Mutations in a minibinder against NusB

The target was the transcription antitermination protein NusB from Rhodospirillaceae: MTDKKQKTPGPTPRQLARIAAAQALFQQDFNKVTTARLILDFRQSYLEPNTDEILFAQLVDAAAERMPELDAIISANLSEGWTIERIDPVLRAILRVGITELMAMLDVPARVVITEYVDVAHAFFGGKEPGMVNGLLDKVARTIRDAEFS

The starting design was a minibinder of 66 residues: SLDRARRMAEALYERVKRLYSPGEAREFLRIIEGIFAASDDESEIIQALAREGFRYAREARARARQ

Here is the predicted structure of the unmutated complex.
């Protein structure tokens, strides 16, 4: 009998930060506030207890700072027939944060990053989108984290 | 105007309908309705929709794993 229990029964403080960052960027597509205001609002009122607030702010800031680069990476790695303007804004937010973490947070293993954002995608999509997140983040990781994939 | 909030709510609801049971989709619709009933400020509604959409997805996924 194999114990398939994940690392903890509930999300870690860092996992909460990743989920909140995706939520913040998803919301920003609909509500055109500054990144500074977005982070402030979340920290004052909307983060769950025990969220890693430092990681949350780092992810949102880094994603916003690099948005054109993130979008270019997404566009270059979408399946044939897909454009970044045509993909769902929730999917776009998840990909943006996932690529940001792969690029900026080198102390987290790439496989962990991919798994966390695929898990978030499964919460919102029943179709091809979680597979797209997995495939796109895997391709990006193999480019910028190639040593981890030997 | 609440046009952006309504589009966001529709996008979230369509995903819940695809991912979860009809009973779960009806429950999430009630959550959406409660959010719109609680505020007239589009920014507040959008924030609440995002928070509750992410929270609901995590809870529904935890139940499916049992």
């Amino acid at each position: 009998m194999t114990d398939k229990k994940q690392k903890t029964p509930g999300p870690t403080p860092r996992q909460l930060a990743r989920i909140a960052a995706a939520q913040a960027l998803f919301q920003q597509d609909f509500n055109k506030v500054t990144t500074a205001r977005l982070i402030l609002d979340f920290r004052q009122s909307y983060l769950e207890p025990n969220t890693d607030e430092i990681l949350f702010a780092q992810l949102v800031d880094a994603a916003a700072e690099r948005m054109p680069e993130l979008d270019a990476i997404i566009s270059a790695n979408l399946s044939e027939g897909w454009t970044i303007e045509r993909i769902d804004p929730v999917l776009r937010a998840i990909l943006r944060v996932g690529i940001t973490e792969l690029m900026a947070m080198l102390d987290v293993p790439a496989r962990v990053v991919i798994t966390e954002y695929v898990d978030v995608a499964h919460a919102f999509f029943g179709g091809k989108e979680p597979g797209m997140v997995n495939g796109l983040l895997d391709k990006v990781a193999r480019t910028i984290r190639d040593a981890e994939f030997s | 105007s609440l046009d952006r909030a309504r589009r966001m709510a529709e996008a979230l609801y369509e995903r819940v309908k695809r991912l979860y049971s009809p009973g779960e989709a009806r429950e999430f619709l009630r959550i959406i309705e409660g959010i719109f009933a609680a505020s007239d400020d589009e920014s507040e509604i959008i924030q609440a929709l995002a928070r509750e959409g992410f929270r609901y997805a995590r809870e529904a996924r935890a139940r499916a794993r049992q």

All structures and effects on binding described here were computed rather than measured.

The first mutant combined R15I in the binder's first helix with F54I in its third, and was predicted to be damaging. A charged side chain and an aromatic one both became branched and aliphatic. Neither this mutant nor the starting design could be placed reliably on NusB, so contacts could not explain the result.

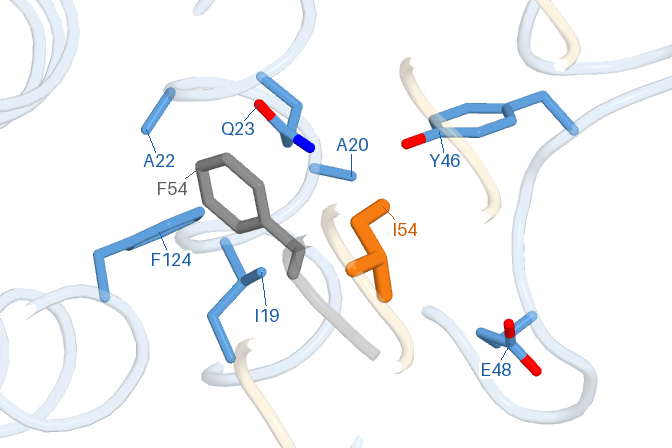
F54I with target residues I19, Q23, Y46 and F124, showing the old side chain in gray, the new one in orange and the target's residues in blue. The close-ups each come from a single predicted structure, whose polar contacts are dashed; a bond that most other predictions lack is treated as absent in the text.

Q47N with A50T, both in the third helix, gave a predicted loss against the starting design. Both new residues generally suit a helix less well than those they replaced, a possible cause, although the binding mode remained uncertain.

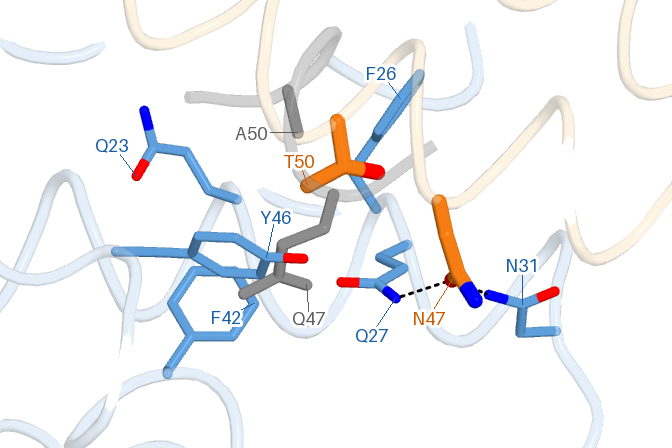
Q47N and A50T with target residues Q23, F26, Q27 and Y46.

A mutant carrying M8W and R15V in the first helix was expected to be a weaker binder. It added a bulky ring and removed a charge, but the more hydrophobic helix found no convincing place on the target.

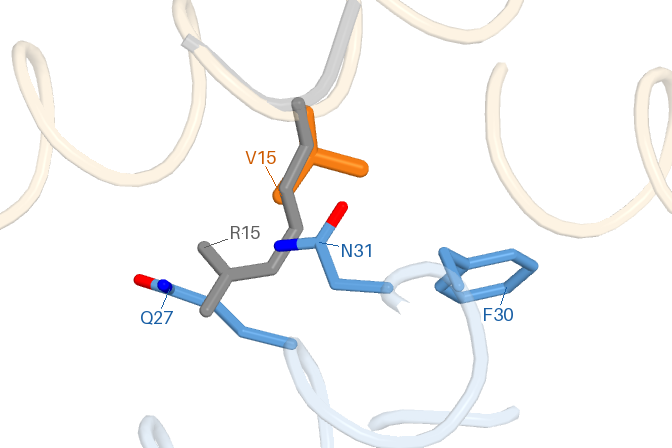
R15V with target residues Q27, F30 and N31, the old binder overlaid on the new pose.

Leucine at those same positions, M8L and R15L, was also predicted to be damaging. Leucine sits comfortably in helices, yet the modelled complex was again too doubtful to interpret.

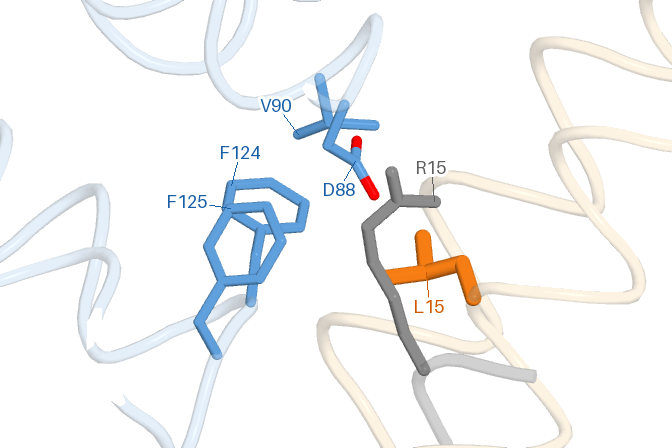
R15L with target residues D88, V90, F124 and F125.

R15E with Q47D brought a predicted loss. This pair reversed a charge on the first helix and added an acid to the third, without settling how the binder lay against NusB.

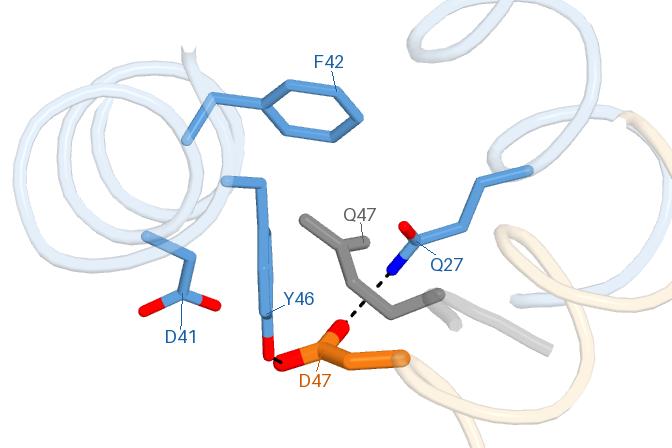
Q47D with target residues Q27, D41, F42 and Y46.

The triple mutant M8F, R15S and F54Q was expected to bind more weakly. The first helix gained an aromatic ring and lost an arginine, while the third traded a ring for an amide. No trustworthy contacts emerged to separate their effects.

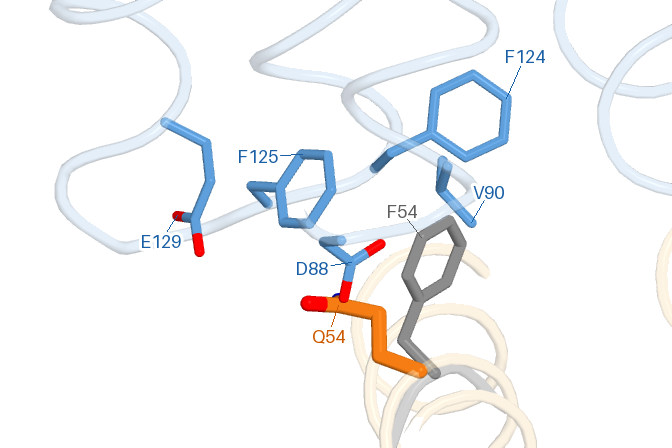
F54Q with target residues D88, V90, F124 and F125, the old binder overlaid on the new pose.

I46W with R65T was predicted to be damaging. It enlarged a hydrophobic side chain early in the third helix and removed a charge near its end, and the binder's placement stayed unresolved.

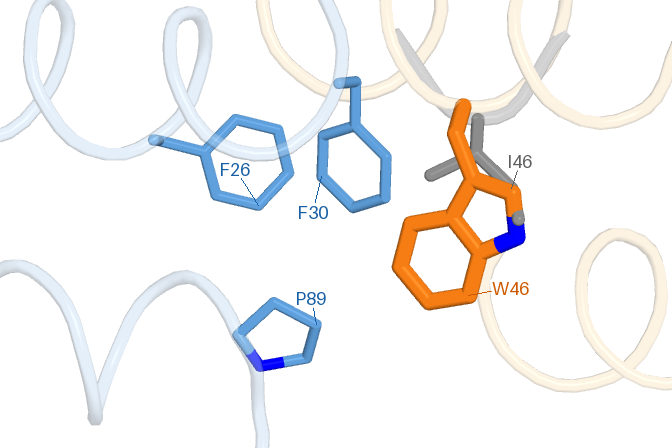
I46W with target residues F26, F30 and P89, the old binder overlaid on the new pose.

Pairing R15W with A50Y produced a predicted loss. Large aromatic side chains at these sites on the first and third helices were not enough to define a complex.

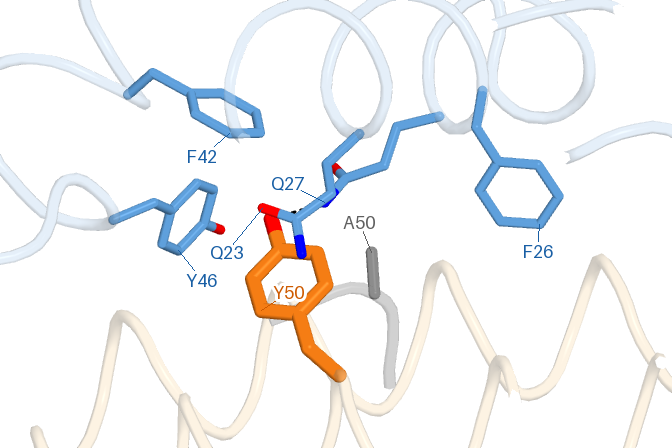
A50Y with target residues Q23, F26, Q27 and Y46.

R15A with Q47R was expected to make a weaker binder. In effect it moved a positive charge from the first helix to the third, again with no dependable structure to explain the result. The starting design remained the best design so far.

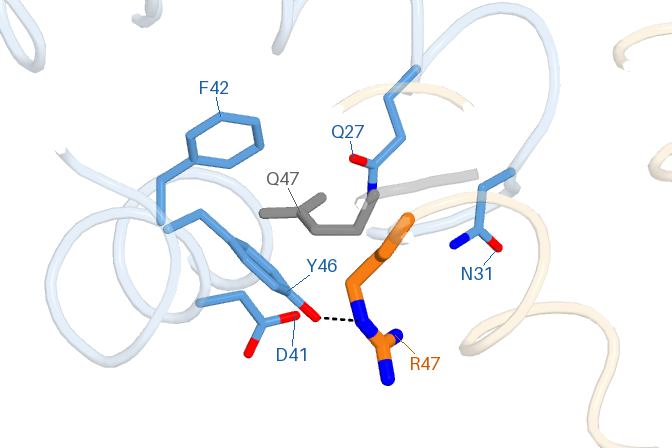
Q47R with target residues Q27, N31, D41 and Y46.

A11Y in the first helix with R61Q in the third gave a large predicted gain, and the binder now took a well-defined position. Its Y11 lay against the target's F26, D88, P89 and V90 and formed a hydrogen bond to D88. Tyrosine suits such a site, offering a ring to the hydrophobic residues and a hydroxyl to the acid beside them. Binder Q61 rested on target P11 and Q15, with hydrogen bonds to Q15 and the backbone of D119. Either mutation could have contributed, and both were carried forward in the new best design so far.

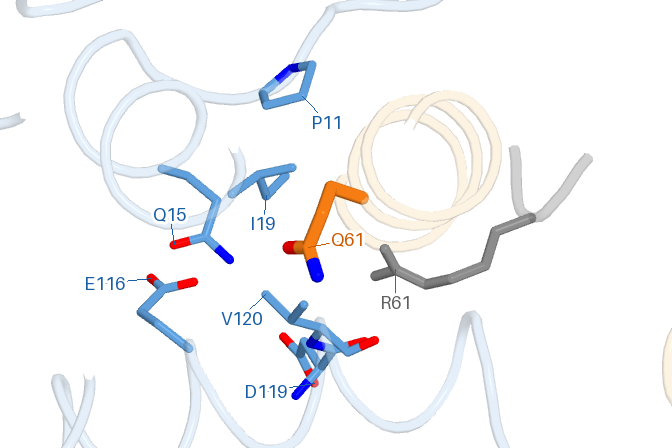
R61Q with target residues P11, Q15 and D119, the old binder overlaid on the new pose.

On that background, R7L with R65K was predicted to be tolerated, with essentially no change. Binder position 7, in the first helix, only grazed target F30 as either arginine or leucine. At position 65, a salt bridge to target E116 gave way to one with D119, plausibly an even exchange. Neither mutation was kept.

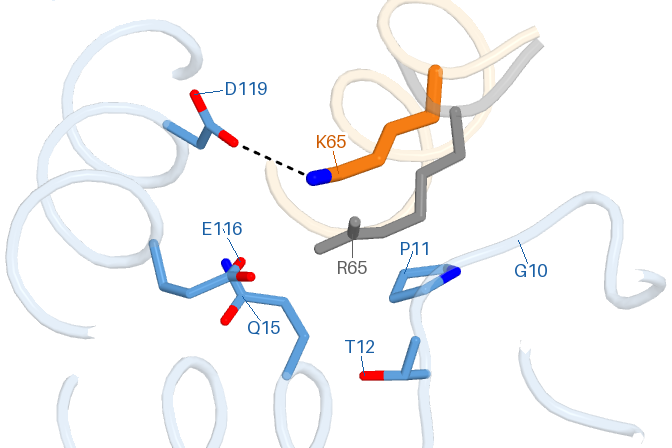
R65K with target residues P11, Q15, E116 and D119.

Y11A with R15S caused a large predicted loss. Alanine merely brushed target P89, giving up the tyrosine's broad packing and its hydrogen bond to D88. Binder R15 had bonded to the backbone of target F124 and leaned on F125, whereas serine only lay against F124. Binder F54 also lost contact with target V90, and new contacts from binder R4 to target F30 and binder R58 to target Q23 did not compensate. Q61 was still present, so the result suggested that Y11 was an anchor, although R15S could have shared the blame. The mutant was set aside.

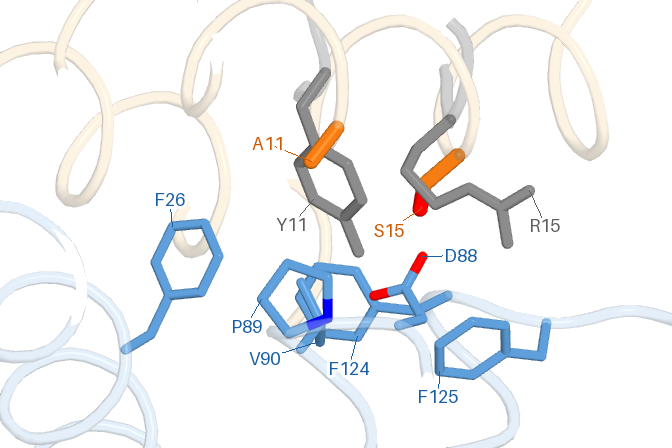
Y11A and R15S with target residues F26, D88, P89, V90, F124 and F125.

R15K with R63L was predicted to be damaging. Lysine kept the charge and formed a salt bridge with target D88, but gave up the arginine's contacts with F124 and F125. Elsewhere, binder F54 left target I19 and binder R51 met target Y46. Position 63, in the third helix, made no lasting contact with NusB before or after. The likelier cause was therefore the loss of arginine's reach and flat, hydrogen-bonding tip at position 15, though an effect of R63L on the binder itself could not be excluded. Both arginines stayed.

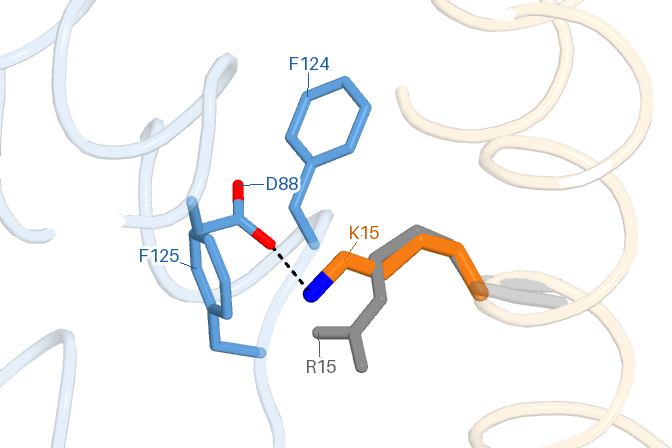
R15K with target residues D88, F124 and F125.

The combination of R7E, L12F and A50N was predicted to be advantageous. In the first helix, E7 settled against target F30, which arginine had only skimmed, and F12 met target F26 as leucine had. Binder A50 had sat against target F26 and Q27. Asparagine instead contacted Q27 and Y46 and formed hydrogen bonds to both, as well as to the backbone of Q23. A small amide that can both donate and accept seemed well matched to this polar patch.

The whole binder also shifted. Its R4 reached target F30, and its R51 engaged target Y46 and the backbone of S45, while binder L19, Y20 and F54 lost contacts with target F124, A123 and I19, respectively. No single mutation could take the credit, and all three passed into the best design so far.

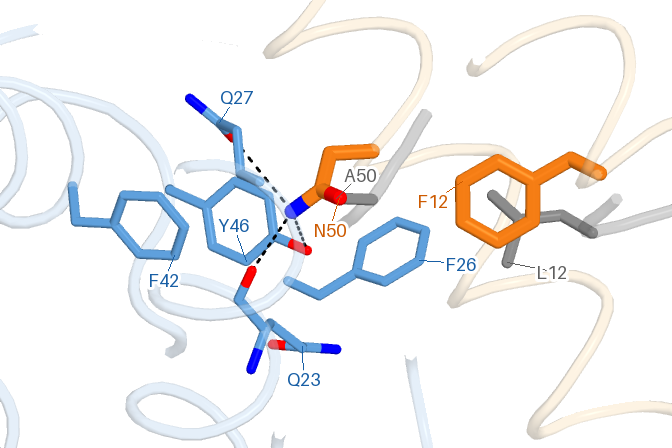
A50N and L12F with target residues Q23, F26, Q27 and Y46.

The mutant with E7K, N50H and R51F was expected to be a weaker binder. K7 still lay on target F30. H50 fitted against target Q23, Q27, F42 and Y46 and kept the hydrogen bond to Q27, but lacked the asparagine's bonds to Y46 and the Q23 backbone. F51 stayed on target Y46, but its ring could not bond to the S45 backbone. Binder Q47 exchanged a hydrogen bond to target S45 for one from its own backbone to Y46, and binder R4 picked up target K32. Packing apparently could not replace the lost polar contacts, and none of these mutations was retained.

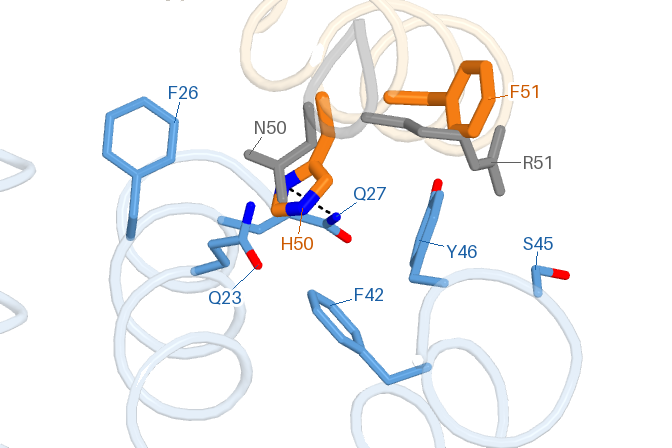
N50H and R51F with target residues Q23, Q27, F42, S45 and Y46.

R51K with A57L, both in the third helix, gave a predicted gain. Lysine preserved the arginine's hydrogen bond to the target's S45 backbone and its contact with Y46. Leucine, like alanine before it, made only glancing contact with target A123 and F124. Binder Q47 newly rested against target Q27, but such similar contacts did little to explain the improvement. Both mutations were kept.

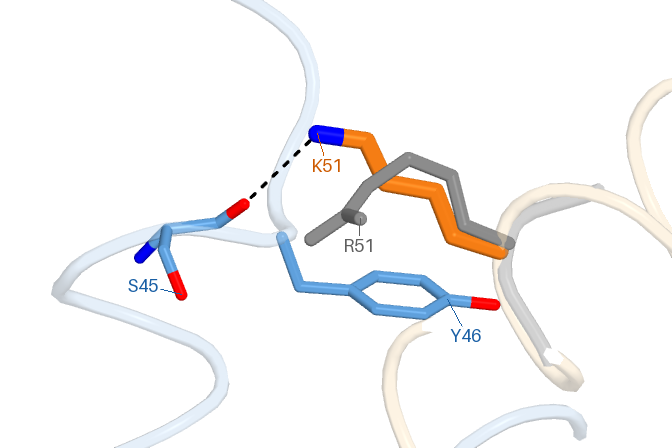
R51K with target residues S45 and Y46.

That mutant was the best overall, a large predicted gain over the start with a confidently modelled interface. It carried R7E, A11Y, L12F, A50N, R51K, A57L and R61Q, and its sequence was: SLDRAREMAEYFYERVKRLYSPGEAREFLRIIEGIFAASDDESEIIQALNKEGFRYLREAQARARQ

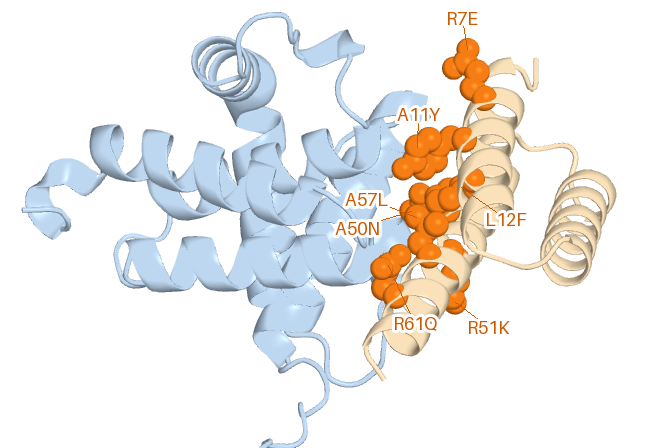
The whole final complex, with the target in pale blue, the binder in pale orange and the side chains that differ from the start as orange spheres.

Taken together, the predictions favored a binder that covered NusB's exposed hydrophobic residues while forming hydrogen bonds to the polar groups around them. On the first helix, that meant tyrosine at position 11 for the target's F26, D88, P89 and V90, hydrophobic side chains at 8 and 12 against target F26, and arginine at 15 reaching target F124 and F125. Binder positions 4 and 7 lay against target F30, with no clear charge preference established at 7.

On the third helix, the predictions favored a small amide at position 50 for target Q23, Q27 and Y46, and a long hydrogen-bond donor at 51 for the target's S45 backbone. Binder I46 covered target Q27, F30 and N31, and the ring of binder F54 lay among target Q23, F26, V90 and F124. Farther along, binder R58 paired with target E48, while binder Q61 and R65 met the target's stretch from H122 to G126.

The changes to avoid, as far as the predictions went, were removing the ring at binder position 11 or 54, replacing R15 even with lysine, and putting aromatic side chains at 50 or 51. Each was tried only alongside other mutations, so these preferences remained inferences.